Minibinder variants against a heme-binding protein from Pseudomonadota

The target is a heme-binding protein from Pseudomonadota.

Target sequence: MAERLGLTEARKVVDAMLAAAAERGLVMAAAVVDAGGDLIHLSRMDGGSALNARMSHNKAYTAVKWRRDTKVLKERLFDMGLGEERRDIAWFGDPMYTPVWGGILLKSAAGEVLGALGESGGTPEQDQEIGRVGARVFAEL

Starting binder, the first template: SELAESYYALKEEKIRESEEYDPEGENASEVLMDLQLKVFVEMRERGVIRNPDDGKVFFELWMAEA

Predicted structure:
Amino acid sequence: MAERLGLTEARKVVDAMLAAAAERGLVMAAAVVDAGGDLIHLSRMDGGSALNARMSHNKAYTAVKWRRDTKVLKERLFDMGLGEERRDIAWFGDPMYTPVWGGILLKSAAGEVLGALGESGGTPEQDQEIGRVGARVFAEL
Amino acid sequence: SELAESYYALKEEKIRESEEYDPEGENASEVLMDLQLKVFVEMRERGVIRNPDDGKVFFELWMAEA
């Protein structure tokens, strides 16, 4: 598992995610942020929308700020009656918060959060599966 | 502030009342998150959190403890 997350690692993670998306016939954008939620790298496939790019950044940002994969965050918000995605999360005062599947924490071997990945362009399930590809690639670095 | 005082008081109450929360437990982080969200909901019901600006302060208090 990688012990640092910089541009080299972020490019590899994003490239792997977009390659996996292409293999599945998906058009996506993907991003990686550092532990502060600041963007390291983002790529958008030809044909991907500006919204895909924004969502991919926002999902990664949200995962870091809430210290949880966005799938988990969505489940906890739903269980607490706060599941109206854009309405309920807005109560926490950050317009970037996007509790939608596809944001996954990137951790060191010791469990330290180094940052997160995010991607957008498929169904929630597809976004999560592509995100898992990125997380596995990061773990192998 | 009134918001901060309410947050700490309600959080202590929720932790004290919780049958599931064990700070040494495997799922401590998940259970604590649920308790923090219950505090948020109750503070909103009591009118202490009135708008997203108050919610931002709440979240900052929550994250400052980590």
């Amino acid at each position: 598992m990688a012990e640092r997350l910089g541009l080299t690692e972020a490019r590899k993670v994003v490239d792997a995610m977009l390659a996996a998306a292409a293999e599945r016939g998906l058009v996506m954008a993907a991003a990686v942020v550092d532990a502060g939620g600041d963007l390291i790298h983002l790529s958008r496939m030809d044909g991907g929308s500006a919204l895909n790019a924004r969502m991919s950044h926002n999902k990664a940002y949200t995962a870091v700020k809430w210290r949880r994969d966005t799938k988990v965050l969505k489940e906890r918000l739903f269980d607490m009656g706060l599941g109206e995605e854009r309405r309920d999360i807005a109560w926490f005062g950050d317009p970037m918060y996007t509790p939608v599947w596809g944001g996954i924490l990137l951790k060191s071997a010791a469990g330290e959060v180094l940052g997160a990945l995010g991607e957008s362009g498929g169904t929630p399930e597809q976004d999560q599966e592509i995100g898992r590809v990125g997380a596995r690639v990061f773990a192998e670095l | 502030s009134e918001l901060a005082e309410s947050y700490y008081a309600l959080k202590e109450e929720k932790i004290r009342e919780s049958e599931e929360y064990d700070p040494e437990g495997e799922n401590a982080s998940e259970v604590l998150m649920d308790l923090q969200l219950k505090v948020f909901v109750e503070m909103r019901e009591r009118g202490v959190i009135r708008n997203p600006d108050d919610g931002k302060v709440f979240f900052e208090l929550w994250m400052a403890e980590a």

All structures, and all calls on whether a swap strengthens, weakens or maintains binding, come from computation rather than measurement.

Step 1 swaps binder glycine 55 to isoleucine in helix 3, where the glycine just grazes target Trp91 and Phe92. The swap leaves the predicted hold on the target much looser than the template's. No reliable bound arrangement emerges, possibly because a branched side chain cannot fit where glycine lets the helix approach these rings. Gly55 stays.

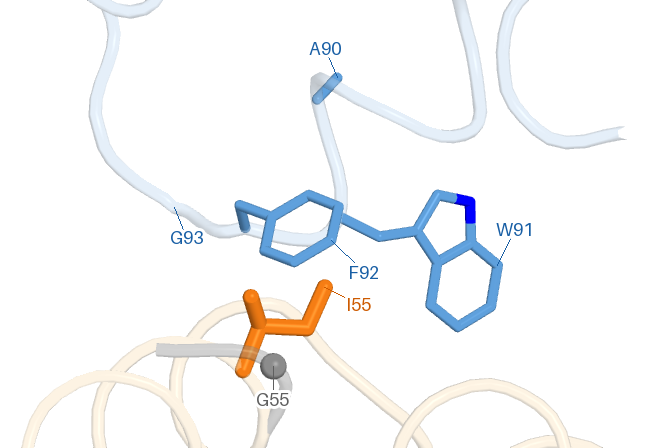
Glycine 55 to isoleucine, with the old side chain in gray, the new one in orange and target Ala90, Trp91, Phe92 and Gly93 in blue. These views use one predicted model apiece and draw its polar contacts as dashes; the description keeps to bonds found in a majority of the models.

Step 2 swaps serine 29 to threonine in binder helix 2, where the serine hydrogen-bonds to target Arg68. The computed verdict is reduced binding. Thr29 only brushes the arginine, which suggests that its extra methyl group hinders placement of the hydroxyl. Ser29 stays.

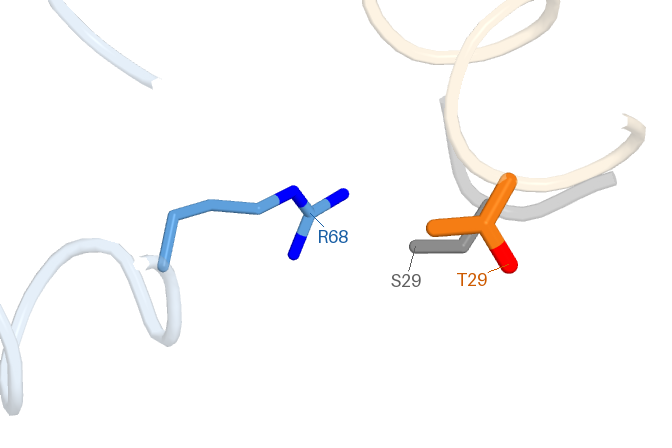
Serine 29 to threonine, beside target Arg68.

Step 3 swaps tryptophan 62 to methionine in binder helix 3, where the tryptophan rests against target Trp66. Introduced into the template, the swap produces a predicted gain in binding. Met62 lies against the same Trp66, and its flexible chain may fit that ring more easily than a rigid indole does. This variant becomes the template.

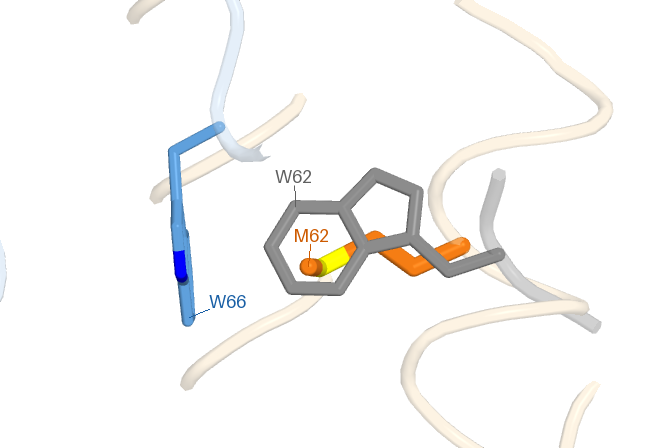
Tryptophan 62 to methionine, beside target Trp66.

Step 4 swaps aspartate 34 to proline in binder helix 2. The aspartate forms a salt bridge with target Arg76 and leans on Met80. Following the swap, the target is expected to be bound less well than by the template. Pro34 hardly reaches either residue, so the lost charge pair is a plausible cost in this setting. The template is unchanged.

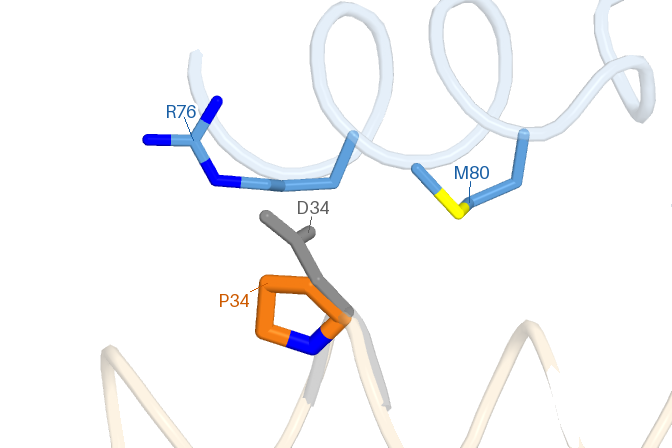
Aspartate 34 to proline, with target Arg76 and Met80.

Step 5 swaps methionine 63 to aspartate in binder helix 3. The methionine lies against target Arg67 and shares a backbone hydrogen bond with it. The swap is annotated as strongly reducing predicted affinity. The binder cannot be placed on the target with confidence. A short, charged side chain probably cannot replace methionine's nonpolar packing, even beside an arginine. Met63 stays.

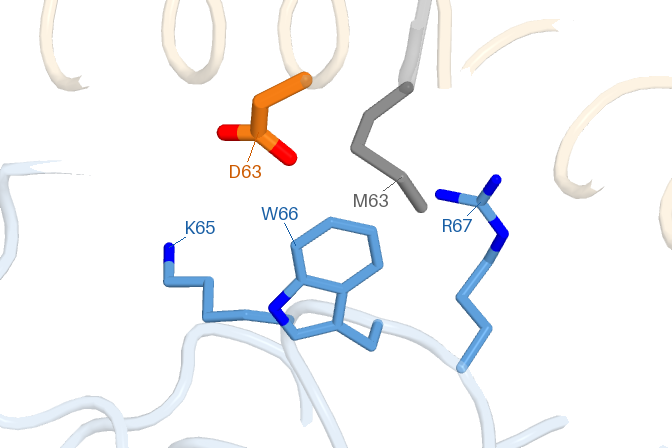
Methionine 63 to aspartate, with target Lys65, Trp66 and Arg67.

Step 6 swaps lysine 56 to leucine in binder helix 3, where the lysine skims target Trp91, Phe92 and Gly93. This leaves the modelled grip far looser than the template's. Leu56 makes the same faint contacts, so they do not explain the loss. Lys56 stays.

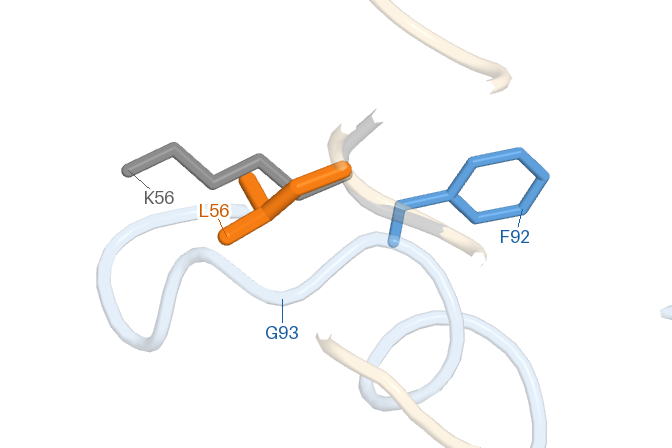
Lysine 56 to leucine, near target Phe92 and Gly93.

Step 7 combines aspartate 34 to proline, phenylalanine 59 to histidine and alanine 66 to glutamine. Binder Asp34 pairs with target Arg76 and touches Met80. Binder Phe59, in helix 3, sits against target Trp66, Phe92 and Tyr97, while Ala66, at the binder's tail, touches target Arg67. The predicted verdict is greatly improved binding.

His59 nestles against target Lys65, Trp66 and Tyr97, hydrogen-bonding to Tyr97 and the Lys65 backbone. Binder Gln66 hydrogen-bonds to target Arg68, with which binder Ser29 gains a backbone hydrogen bond. Pro34 touches target Met80 but has no salt bridge. Since the proline alone is unfavorable, the new polar contacts probably account for the gain, though neither His59 nor Gln66 can be credited separately. All three swaps enter the template.

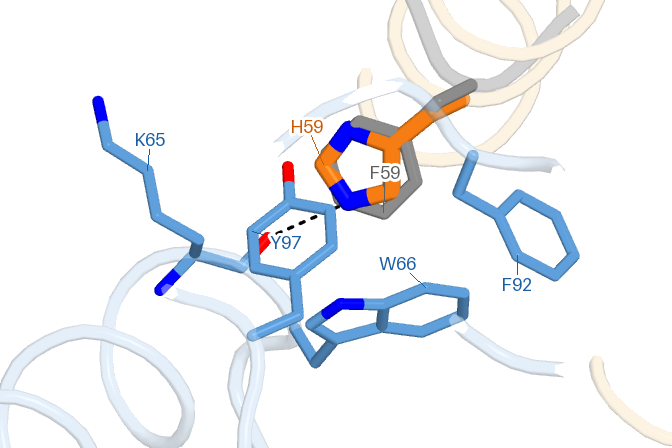
Phenylalanine 59 to histidine, with target Lys65, Trp66, Phe92 and Tyr97.

Step 8 swaps binder methionine 63 to glutamine. In the current template, the methionine rests on target Trp66. After this swap, the target is predicted to be bound far more weakly. Gln63 only grazes target Lys65, Trp66 and Arg67, and binder Gln66 loses its hydrogen bond to target Arg68, although binder Met33 now reaches target Trp66. Together with the aspartate result, this suggests that position 63 needs nonpolar character, since similar length is not enough. Met63 stays.

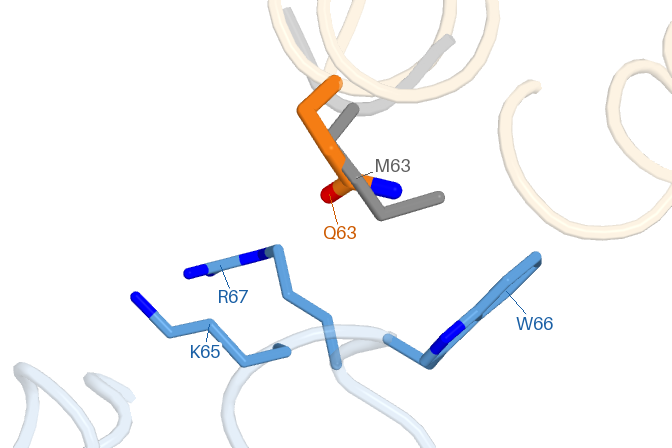
Methionine 63 to glutamine, with target Lys65, Trp66 and Arg67.

Step 9 swaps lysine 38 to arginine, phenylalanine 40 to tryptophan and arginine 44 to serine, all in binder helix 2. The lysine touches target Met80, the phenylalanine meets target Leu82, Trp91 and Phe92, and the arginine lies along target Trp91. The set is annotated as sharply lowering computed affinity.

Arg38 and Trp40 keep their predecessors' partners, while Ser44 loses target Trp91 and just brushes target Arg86. Binder Pro52 gains contact with Trp91, and binder Lys56 forms a backbone-to-backbone hydrogen bond with target Phe92. Less cover over Trp91 from position 44, or crowding by the larger ring at 40, could be responsible, but the effects cannot be separated. None of the swaps is kept.

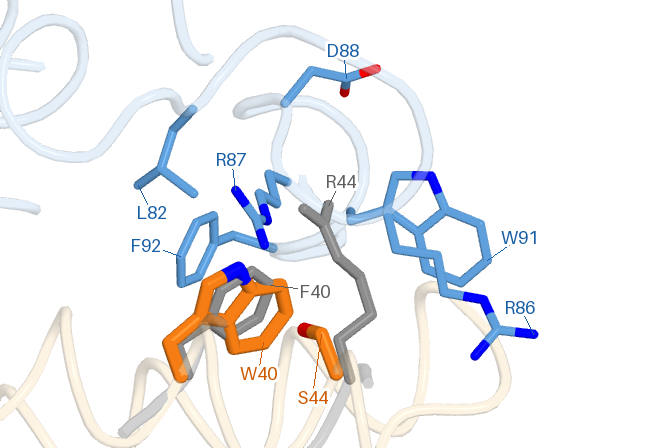
Phenylalanine 40 to tryptophan and arginine 44 to serine, with target Leu82, Arg86, Asp88, Trp91 and Phe92.

Step 10 swaps glutamate 30 to aspartate in binder helix 2. The glutamate lies against target Arg68 and forms salt bridges with it and with Arg76. Placed in the template, the swap produces essentially no net change in predicted binding. The shorter Asp30 keeps only the bridge to Arg68, suggesting that the link to Arg76 adds little. Glu30 stays.

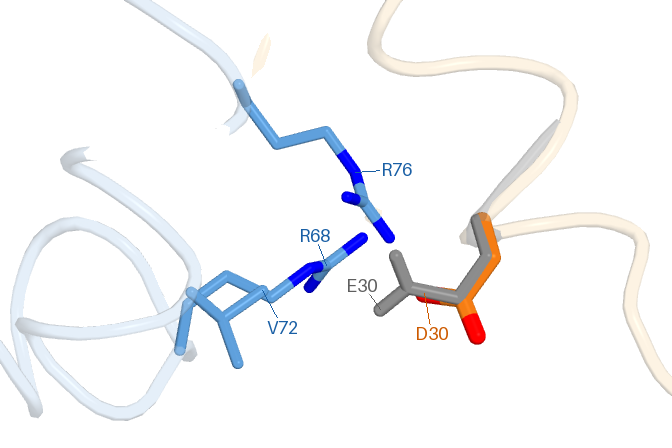
Glutamate 30 to aspartate, with target Arg68, Val72 and Arg76.

Step 11 swaps isoleucine 49 to tryptophan in the loop between binder helices 2 and 3, where the isoleucine touches target Trp91. The swap leaves the predicted hold much weaker than the template's. Trp49 still touches Trp91, so the contacts give no clear cause, though the bulky ring may be hard for the loop to accommodate. Ile49 stays.

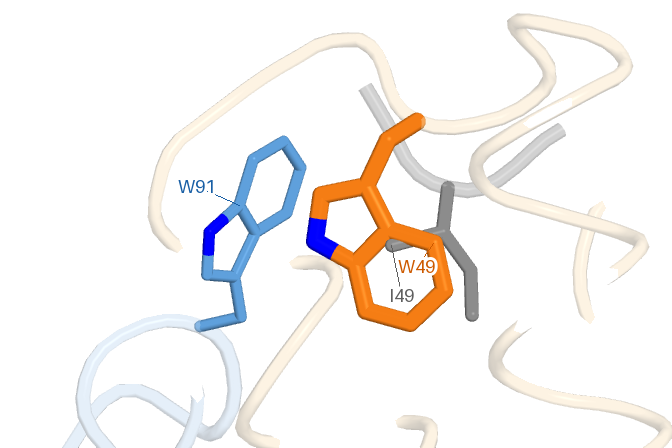
Isoleucine 49 to tryptophan, beside target Trp91.

Step 12 combines phenylalanine 40 to glutamate, arginine 44 to serine and lysine 56 to isoleucine in the binder. The phenylalanine sits against target Leu82, Trp91 and Phe92, the arginine rests on Trp91, and the lysine skims Trp91, Phe92 and Gly93. The computed verdict is greatly reduced binding. No dependable model of the complex results. Putting a carboxylate into a hydrophobic patch is likely to be costly, but the other swaps may also contribute, especially as leucine at 56 is harmful alone. The template is unchanged.

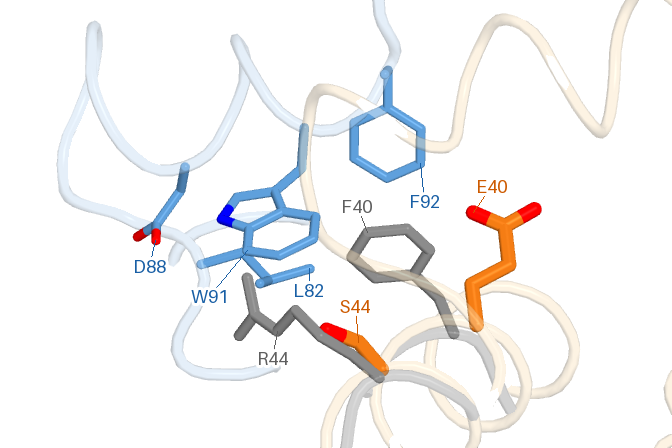
Phenylalanine 40 to glutamate and arginine 44 to serine, overlaid on the template's pose, with target Leu82, Asp88, Trp91 and Phe92.

Step 13 swaps methionine 33 to phenylalanine in binder helix 2, where the methionine touches target Arg68 and Arg76. Introduced into the template, it yields a gain in modelled binding. Phe33 keeps both partners and adds target Trp66 and Leu73, while binder Ser29 loses its hydrogen bonding to Arg68. The ring appears to fill this site well enough to outweigh that loss. Phe33 joins the template.

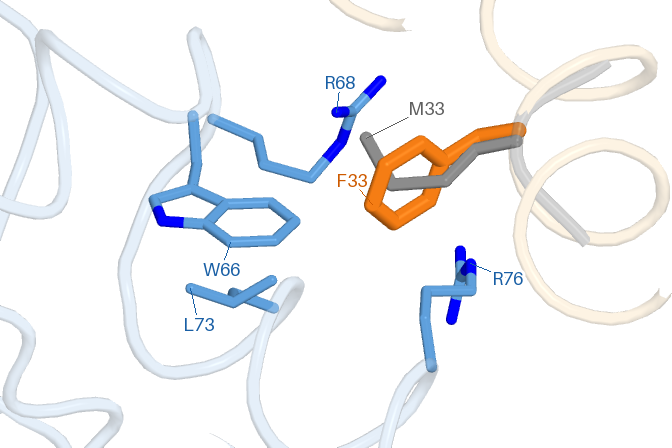
Methionine 33 to phenylalanine, with target Trp66, Arg68, Leu73 and Arg76.

Step 14 swaps binder glutamate 30 to aspartate, now with Phe33 nearby. The glutamate still forms salt bridges with target Arg68 and Arg76. Following the swap, the target is expected to be bound about as well as by the template. Asp30 again pairs only with Arg68, so either acid seems adequate here. Glu30 stays.

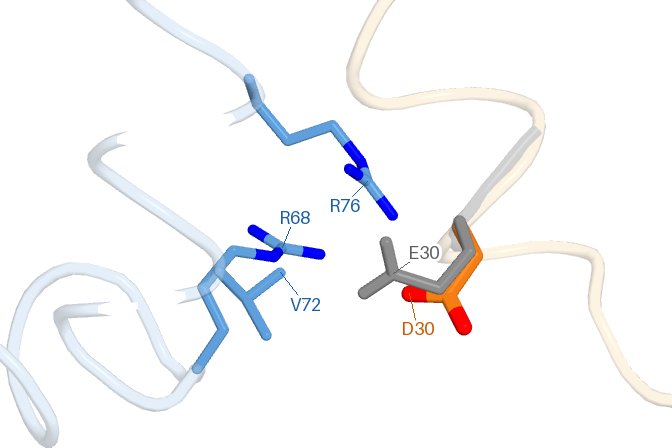
Glutamate 30 to aspartate, near target Arg68, Val72 and Arg76.

Step 15 swaps proline 34 to tyrosine in binder helix 2, along with isoleucine 49 to leucine and asparagine 51 to histidine in the following loop. The proline lightly touches target Arg76 and Met80, the isoleucine rests on target Trp91, and the asparagine grazes that same ring. The combination is annotated as reducing predicted affinity.

Tyr34 lies against target Arg76, Asp79 and Met80 and hydrogen-bonds to Arg76 and Asp79. Binder Leu49 retains target Trp91, while His51 has no lasting contact with the target. The tyrosine's added contacts do not explain a loss, and any of the swaps might carry a cost in shape or strain. None is kept.

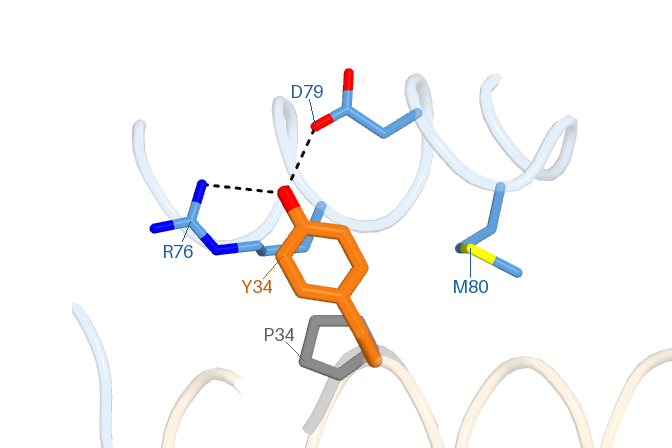
Proline 34 to tyrosine, with target Arg76, Asp79 and Met80.

Step 16 combines phenylalanine 33 to valine, valine 41 to tryptophan and lysine 56 to asparagine in the binder. The phenylalanine contacts target Trp66, Arg68, Leu73 and Arg76. Val41, in helix 2, touches target Leu82, and the lysine skims target Trp91, Phe92 and Gly93. Together the swaps leave the predicted hold far looser than the template's.

Val33 touches only target Arg68 and Leu77, Trp41 reaches target Phe78, Arg87, Trp91 and Phe92, and Asn56 brushes target Phe92. Binder Glu30 loses its salt bridges, binder Leu37 trades target Arg76 for Phe92, and binder Ser29 regains hydrogen bonding to target Arg68. This suggests that helix 2 shifts as bulk is removed at one site and added at another, though no single swap can be blamed. The template is unchanged.

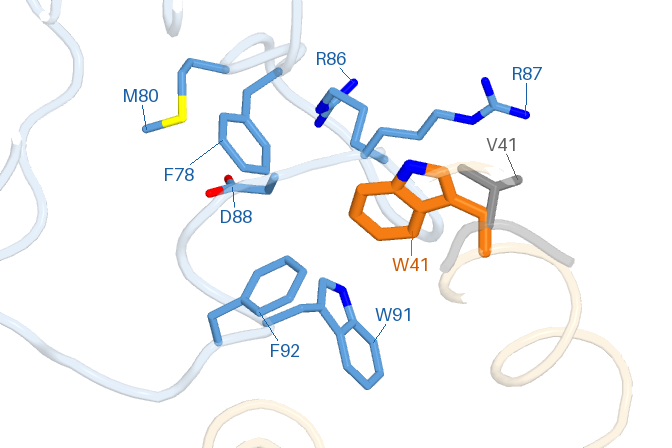
Valine 41 to tryptophan, with target Phe78, Met80, Arg87, Trp91 and Phe92.

The best design overall is the template from step 13, which is predicted to bind far better than the start. It carries methionine 33 to phenylalanine, aspartate 34 to proline, phenylalanine 59 to histidine, tryptophan 62 to methionine and alanine 66 to glutamine, and its interface is modelled with confidence.

Final binder sequence: SELAESYYALKEEKIRESEEYDPEGENASEVLFPLQLKVFVEMRERGVIRNPDDGKVFHELMMAEQ

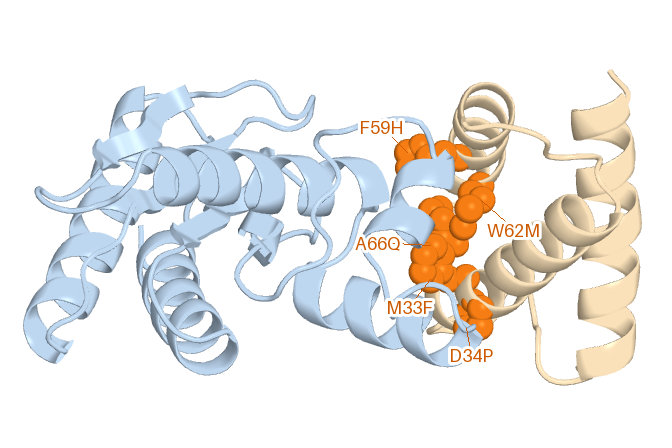
The whole final complex, with the target in pale blue, the binder in pale orange and the side chains that differ from the start as orange spheres.

The predictions favor a binder with a closely fitted nonpolar face. On helix 2, that means an aromatic ring at 33 against target Trp66, Arg68, Leu73 and Arg76, leucine at 37 against target Arg76, Leu77 and Met80, and the long chain of Lys38 beside Met80. Binder Phe40, Val41 and Ile49 cover the target patch of Leu82, Trp91 and Phe92, while flexible methionines at binder positions 62 and 63 meet target Trp66.

Around this face, the favored design has an acid at 30 for target Arg68, arginine at 44 for target Asp88 and Trp91, histidine at 59 for target Tyr97 and the Lys65 backbone, and glutamine at 66 for target Arg68. Positions 44, 59 and 66 are varied only in combinations, so their individual worth is less certain. The predictions also favor keeping binder Gly55 and Lys56 despite their faint contacts. They argue against aspartate or glutamine at 63, tryptophan at 49, threonine at 29 and, more tentatively, a charge at 40 or extra bulk at 40 and 41.